Researcher: The target is a host attachment protein from Phyllobacteriaceae: MVNVMLNRHTWVLVADGEKALFLRNKHDMNNVQLGIIHQMHHSNPATREQGSDRPGRSSSGPGLGRSAVDDTDWHEISKKRFAKEIADELYCHAHKGEFERLIIVAPPLMLGEMRQEFHKEVSDRIVSEIPKTLTNHSTNDIQAIVEES

The starting minibinder is: GSLEDYRRVAREKWRRLEERGKRAGIRVEKYVYLDDPDAIVLLVRLSFRRNGIPVILTMEFELDEYEGTPEEVIDEIIEEVLEKIEEIEEEQ

In silico complex, binder last:
Amino acid sequence: MVNVMLNRHTWVLVADGEKALFLRNKHDMNNVQLGIIHQMHHSNPATREQGSDRPGRSSSGPGLGRSAVDDTDWHEISKKRFAKEIADELYCHAHKGEFERLIIVAPPLMLGEMRQEFHKEVSDRIVSEIPKTLTNHSTNDIQAIVEES
Amino acid sequence: GSLEDYRRVAREKWRRLEERGKRAGIRVEKYVYLDDPDAIVLLVRLSFRRNGIPVILTMEFELDEYEGTPEEVIDEIIEEVLEKIEEIEEEQ
């Protein structure tokens, strides 16, 4: 009844700038239980130690194409790279017919980055976008929020 | 160094990582490219399974931010990736 859209052909992507969880109902439609079927992680050793105060690059070479004046731009560039990785992975699975509907849960900026990278086959399958950071929440919490949307 | 220098050095030294990853059940891939006029990027992609679930861990390195020759930079990164492979193996 309540959970018609969370069948085995509906995937839920929960992502942020460093982690992506792919979830699907692992039970029947009378007892929906989202479970993780795939994970992606993106780490940058400098980000692991530095966060937003990462030092500038050694600059004895040609000019600096990015963030010469603002080191916080490094974090945003890394998110764009991860967004592209996620988009490519989703395209691979969509092309194989492994899902028909996609629900995306991610912070607003990450949603924006991923939208710029989606192939049409992926974007045509998106049925909902939830602008929240839920990557460190339990699958039960994720499910509850997705079902209320 | 130049993009071509990094590509050559990474290619020459990669066998060690691939062999170590294989023993741990980890497929190791690398990509070296320009991602901005100034950024030379090495992505190291580790593909493995944890409790039957496929996992992809990508480690990103901006090579132009390291000090040293291409050989020295790639050696440092290889050691860091080897450490991650050992960590993944221990969590299995």
């Amino acid at each position: 009844m309540v959970n018609v859209m969370l069948n085995r052909h509906t995937w839920v992507l929960v992502a942020d700038g460093e982690k992506a969880l792919f979830l699907r109902n692992k039970h029947d439609m009378n007892n929906v239980q989202l479970g993780i079927i795939h994970q992606m992680h993106h780490s940058n050793p400098a980000t692991r130690e530095q966060g937003s105060d990462r030092p500038g690059r050694s600059s004895s070479g040609p000019g600096l194409g990015r963030s010469a004046v603002d080191d916080t731009d490094w974090h945003e560039i890394s998110k764009k790279r991860f967004a592209k990785e996620i988009a490519d992975e989703l395209y691979c699975h969509a092309h194989k017919g492994e899902f028909e509907r996609l629900i995306i849960v991610a912070p607003p900026l990450m949603l924006g980055e991923m939208r710029q990278e989606f192939h049409k086959e992926v974007s045509d399958r998106i049925v909902s976008e939830i602008p929240k950071t839920l990557t460190n929440h339990s699958t039960n919490d994720i499910q509850a929020i997705v079902e209320e949307s | 160094g130049s993009l071509e220098d990094y590509r050559r050095v990474a290619r020459e030294k990669w066998r060690r990582l691939e062999e170590r990853g294989k023993r741990a059940g980890i497929r190791v891939e690398k990509y070296v490219y320009l991602d901005d006029p100034d950024a030379i990027v090495l992505l190291v992609r580790l593909s493995f399974r944890r409790n039957g679930i496929p996992v992809i861990l990508t480690m990103e390195f901006e090579l132009d931010e390291y000090e040293g020759t291409p050989e020295e930079v790639i050696d440092e990164i290889i050691e860091e990736v080897l450490e991650k492979i050992e960590e993944i193996e221990e969590e299995q």

How does it sit?

Modeller: Its third strand pairs with the target's strand through backbone hydrogen bonds to target Gln39, His41 and Ser43. Binder Asp35, Glu60 and Glu62 form salt bridges with target Arg81, on a neighbouring helix. Every structure and binding outcome here comes from computation, not experiment.

Researcher: Binder Met59, on the third strand, grazes target Ser43. What is the net effect of M59T?

Modeller: A predicted loss in binding. The threonine hydrogen-bonds to target Ser43 and meets Pro45, and the binder repositions. Those gains don't explain the loss, though a smaller, polar residue may support the binder's fold less well.

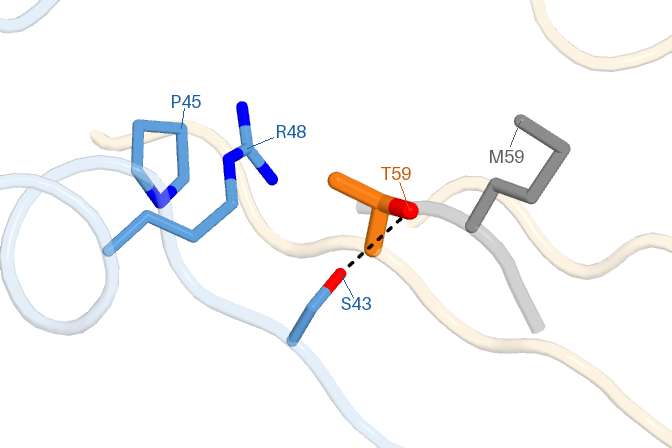
M59T near target Ser43, Pro45 and Arg48, with the old side chain gray, the new orange and target residues blue. Only one of the repeated predictions is pictured each time, with dashes for its possible hydrogen bonds; the text counts only contacts that most of the models share.

Researcher: Glu80, on the binder's second helix, rests against target Pro45. Does E80Y improve complementarity?

Modeller: No, predicted binding is unchanged. Tyrosine keeps that contact, which apparently needs no charge, while binder Glu65 loses its salt bridge to target Arg66.

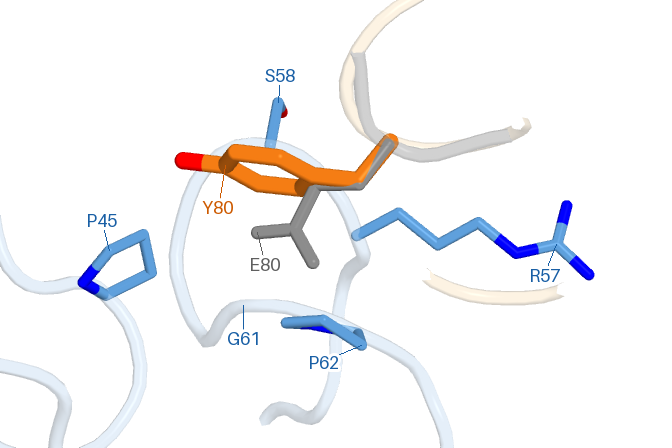
E80Y near target Pro45 and Arg57, with the old binder superimposed.

Researcher: Binder Glu62 pairs with target Arg66 and Arg81 and lies against Trp74. Does E62I hurt?

Modeller: No, modelled binding is essentially unchanged. The binder shifts, and isoleucine contacts target Pro45 and Trp74. Nonpolar contact may offset the lost salt bridges.

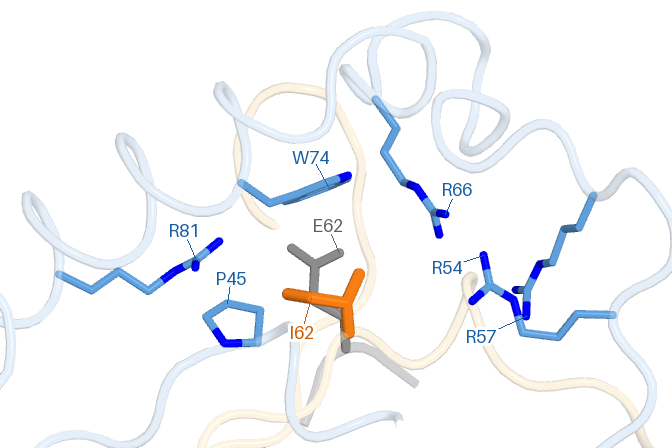
E62I with target Pro45, Arg66, Trp74 and Arg81.

Researcher: Binder Pro54 hydrogen-bonds through its backbone to target His38 and Gln39. What does P54I do overall?

Modeller: It brings a large predicted loss. Isoleucine touches target His38 but loses the hydrogen bond to it, the binder moves, and both salt bridges to target Arg66 disappear. Proline's rigid ring probably shapes the start of the paired strand.

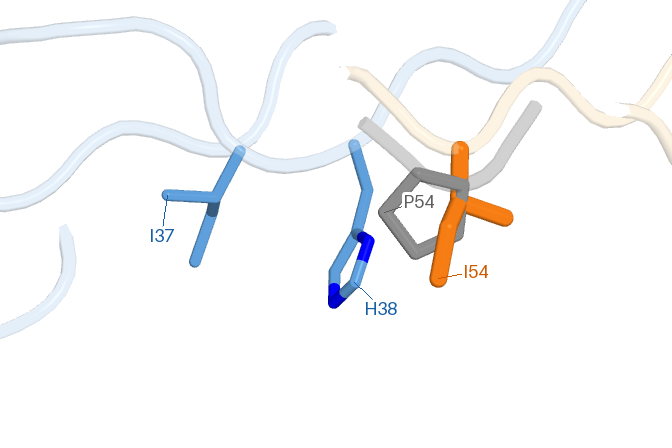
P54I beside target Ile37 and His38.

Researcher: Asp38, in a binder loop, has no lasting target contact. Does D38H improve the fit?

Modeller: No, expected binding stays level. The binder shifts, but histidine finds no stable partner either.

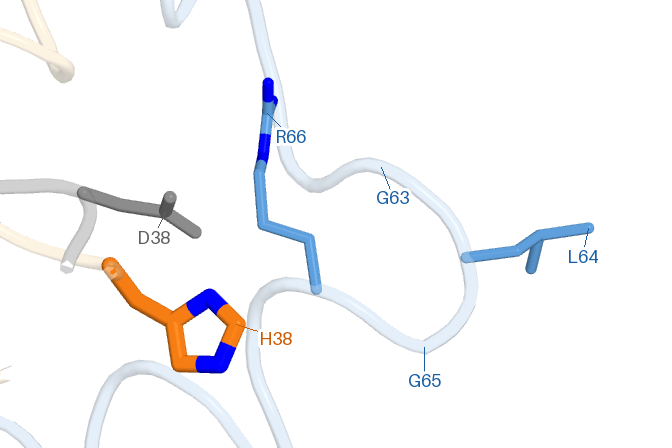
D38H near target Leu64 and Arg66.

Researcher: Binder Val55, on the paired strand, leans on target Gln39. Does V55T hurt binding?

Modeller: No, it is predicted to help, and this design becomes the parent sequence. Threonine keeps the contact and adds a hydrogen bond to target Gln39. A hydroxyl on the same branched shape likely suits that amide, even though the binder resettles, parting its Phe61 from target Pro45 and its Glu62 from target Arg66.

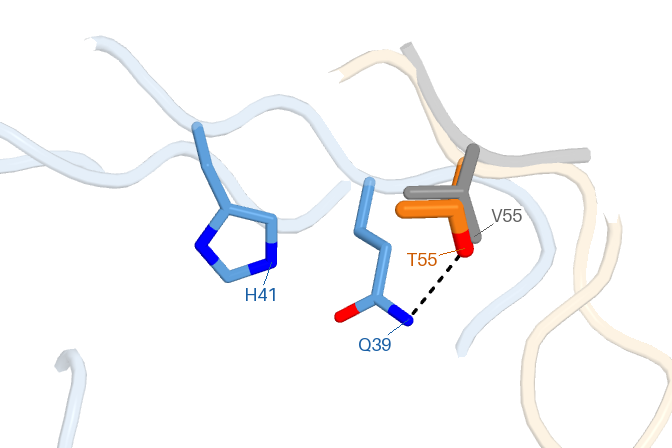
V55T beside target Gln39 and His41.

Researcher: Binder loop residue Glu67 brushes target Gly56. What is the net effect of E67D?

Modeller: None is predicted. The shorter aspartate makes no consistent contact, so that touch probably matters little.

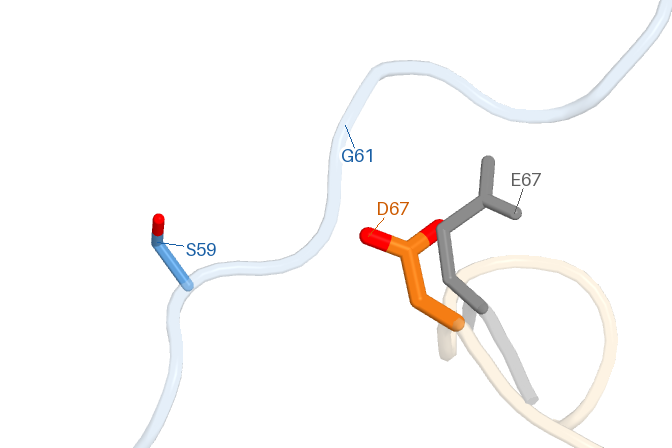
E67D near target Ser59 and Gly61, with the old binder superimposed.

Researcher: In the parent sequence, Met59 just reaches target Ser43 and Arg48. Does M59L improve complementarity?

Modeller: No, computed binding is unchanged. Leucine still grazes target Ser43, and nearby binder residues gain contacts with target Met40, Asn44 and Pro45. Since threonine fared worse on the starting design, this position may prefer a larger nonpolar side chain.

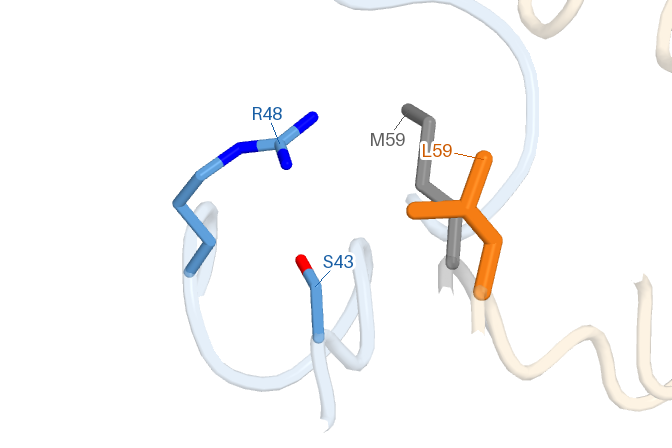
M59L beside target Ser43 and Arg48.

Researcher: Tyr33, on the binder's first strand, skims target Arg81. Does Y33E hurt?

Modeller: No, predicted binding holds steady. Glutamate forms no lasting contact, so merely placing an acid near that arginine seems insufficient.

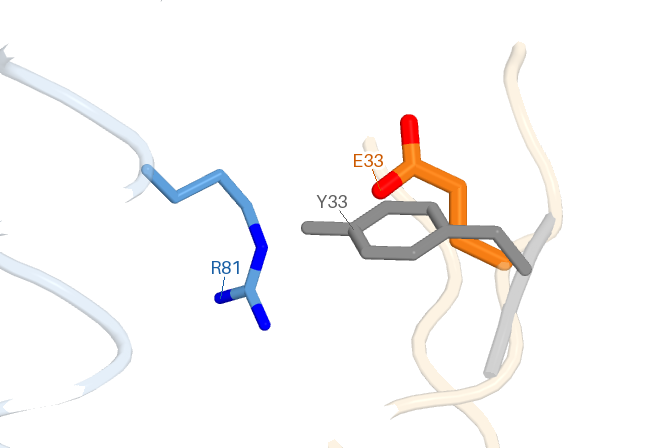
Y33E near target Arg81, with the old binder superimposed.

Researcher: Binder Tyr66, in a loop, lightly touches target Arg54 and Gly56. Where does Y66D leave binding?

Modeller: At a predicted net loss. Aspartate has no regular target contact, and binder Glu80 loses a salt bridge it makes with target Arg48 in the parent sequence. The ring may help position the loop, though its faint contacts explain little.

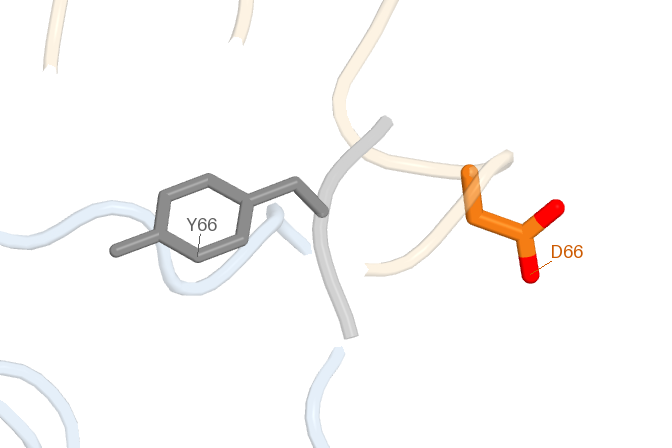
Y66D with the old binder superimposed and no target residue close enough to draw.

Researcher: Binder Thr58 pairs its backbone with target His41 and Ser43 and hydrogen-bonds to Glu85. Does T58Q improve the fit?

Modeller: No, modelled binding worsens. Glutamine preserves the pairing and still touches target Glu85, but hydrogen-bonds to target His42 instead. Threonine's short hydroxyl arm seems better placed for the carboxylate.

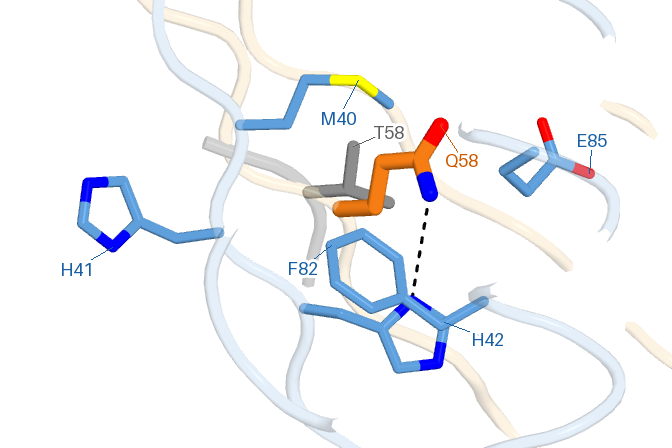
T58Q among target His41, His42 and Glu85.

Researcher: Binder Leu57 lies against target His41. Does L57T hurt?

Modeller: Yes, it hurts predicted binding. Threonine scarcely reaches the histidine, and a new hydrogen bond from binder Glu62 to target Trp74 doesn't compensate. Covering the ring probably takes leucine's longer nonpolar side chain.

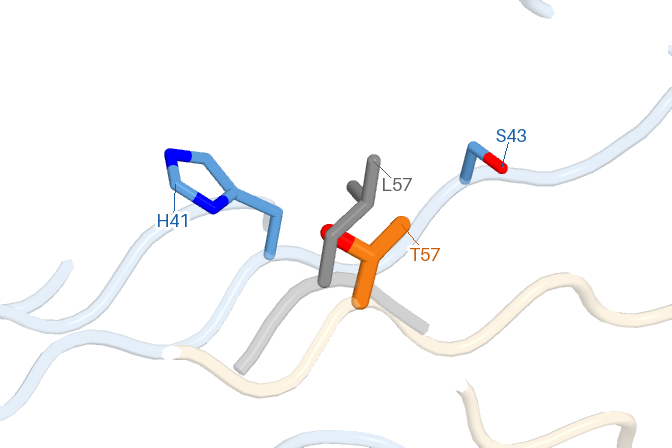
L57T beside target His41 and Ser43.

Researcher: Back at binder Glu67, which brushes target Gly56, what is the net effect of E67K?

Modeller: No net effect is expected. Lysine only skims target Gly56 and Arg57. With aspartate also tolerated, charge seems unimportant at this position.

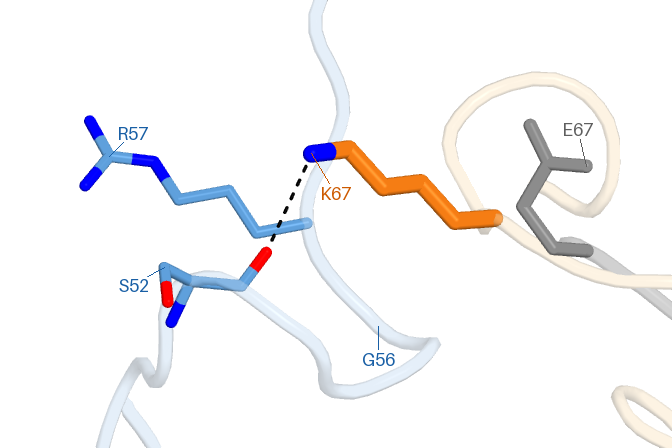
E67K near target Ser52, Gly56 and Arg57.

Researcher: Asp35, on the binder's first strand, forms a salt bridge with target Arg81. Does D35W improve complementarity?

Modeller: No, computed binding worsens. Tryptophan spreads across target Ile77, Lys80 and Arg81, but the salt bridge is gone. This basic patch apparently favors a counter-charge over bulk.

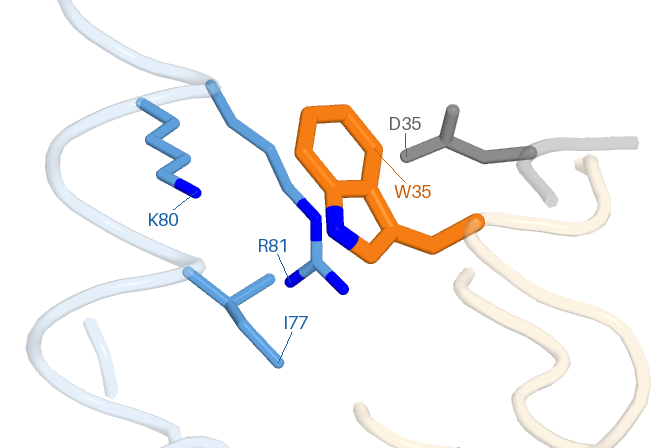
D35W against target Ile77, Lys80 and Arg81.

Researcher: Arg50, on the binder's second strand, grazes target Gln39 and His41. Does R50N hurt?

Modeller: No, predicted binding is essentially unchanged. Asparagine retains only the faint touch on target Gln39, suggesting that arginine's length and charge add little.

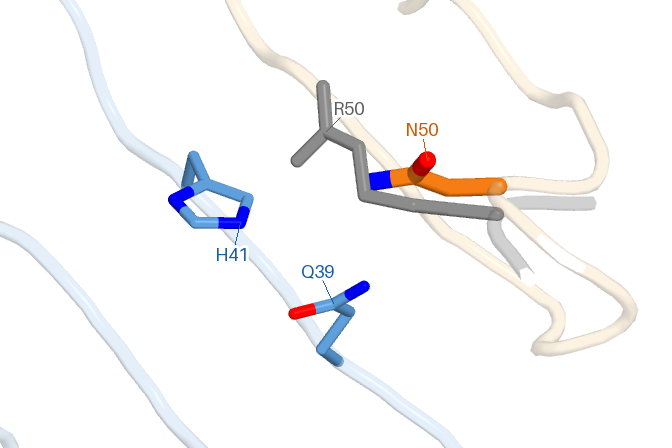
R50N near target Gln39 and His41.

Researcher: Binder Thr58 again, with its strand pairing and hydrogen bond to target Glu85: what does T58H do overall?

Modeller: It gives a predicted net loss. Histidine keeps the pairing and presses against target His42 and Glu85. Like glutamine, it forfeits the hydrogen bond to Glu85, the likely common cause.

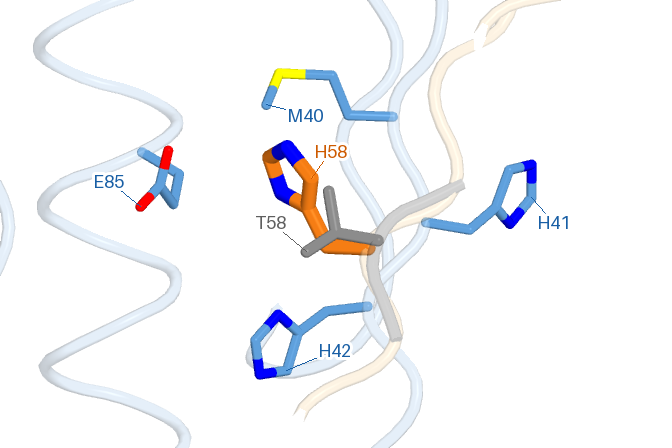
T58H among target His41, His42 and Glu85.

Researcher: Binder Glu60 hydrogen-bonds to target His42, Ser43 and Arg48, forms a salt bridge with Arg81, and touches Asn44 and Ser78. Does E60D improve complementarity?

Modeller: Yes, predicted binding improves, and the edit is kept. Aspartate retains the bonds to target His42, Ser43 and Arg81 and gives up the rest. Binder Phe61 regains target Pro45 and binder Glu65 meets target Trp74, although binder Glu80 comes close to the like-charged target Glu49. The shorter acid may hold its main partners with less flexibility and let neighbours settle closer.

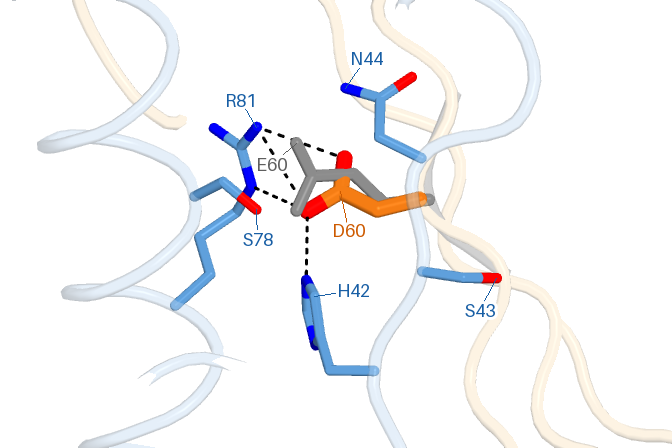
E60D among target His42, Ser43, Asn44, Ser78 and Arg81.

Researcher: Which design is best overall?

Modeller: The one carrying V55T and E60D, with a confidently modelled interface and better predicted binding than the start: GSLEDYRRVAREKWRRLEERGKRAGIRVEKYVYLDDPDAIVLLVRLSFRRNGIPTILTMDFELDEYEGTPEEVIDEIIEEVLEKIEEIEEEQ

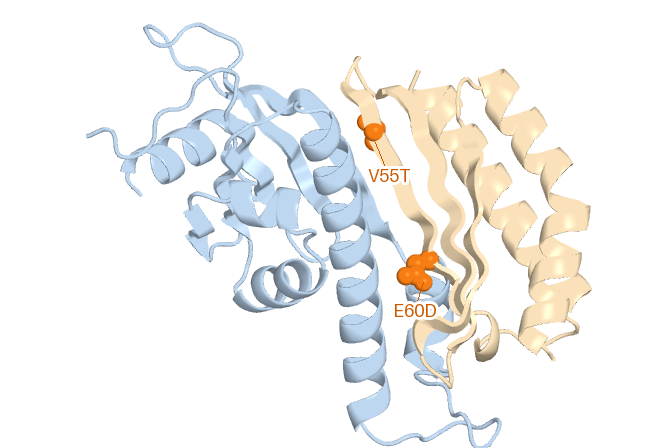
The final complex, with the target pale blue, the binder pale orange and the changed side chains as orange spheres.

Researcher: What does this target want from a binder?

Modeller: The predictions favor a strand paired with target Gln39, His41 and Ser43, with side chains matched to each neighbour. On the binder, that means proline at 54 beside target His38, threonine at 55 for target Gln39, leucine at 57 over target His41, and threonine at 58 for target Glu85. Around target Arg81 they favor short acids, binder Asp35 and Asp60, the latter also bonding to target His42. Binder position 59 does best with methionine or leucine, and 66 prefers tyrosine to aspartate.

They disfavor replacing the proline with isoleucine, putting threonine at binder positions 57 or 59, enlarging 58, or trading the Asp35 salt bridge for bulk. Binder positions 33, 38, 50, 62, 67 and 80 tolerate the edits tried, with no predicted gain.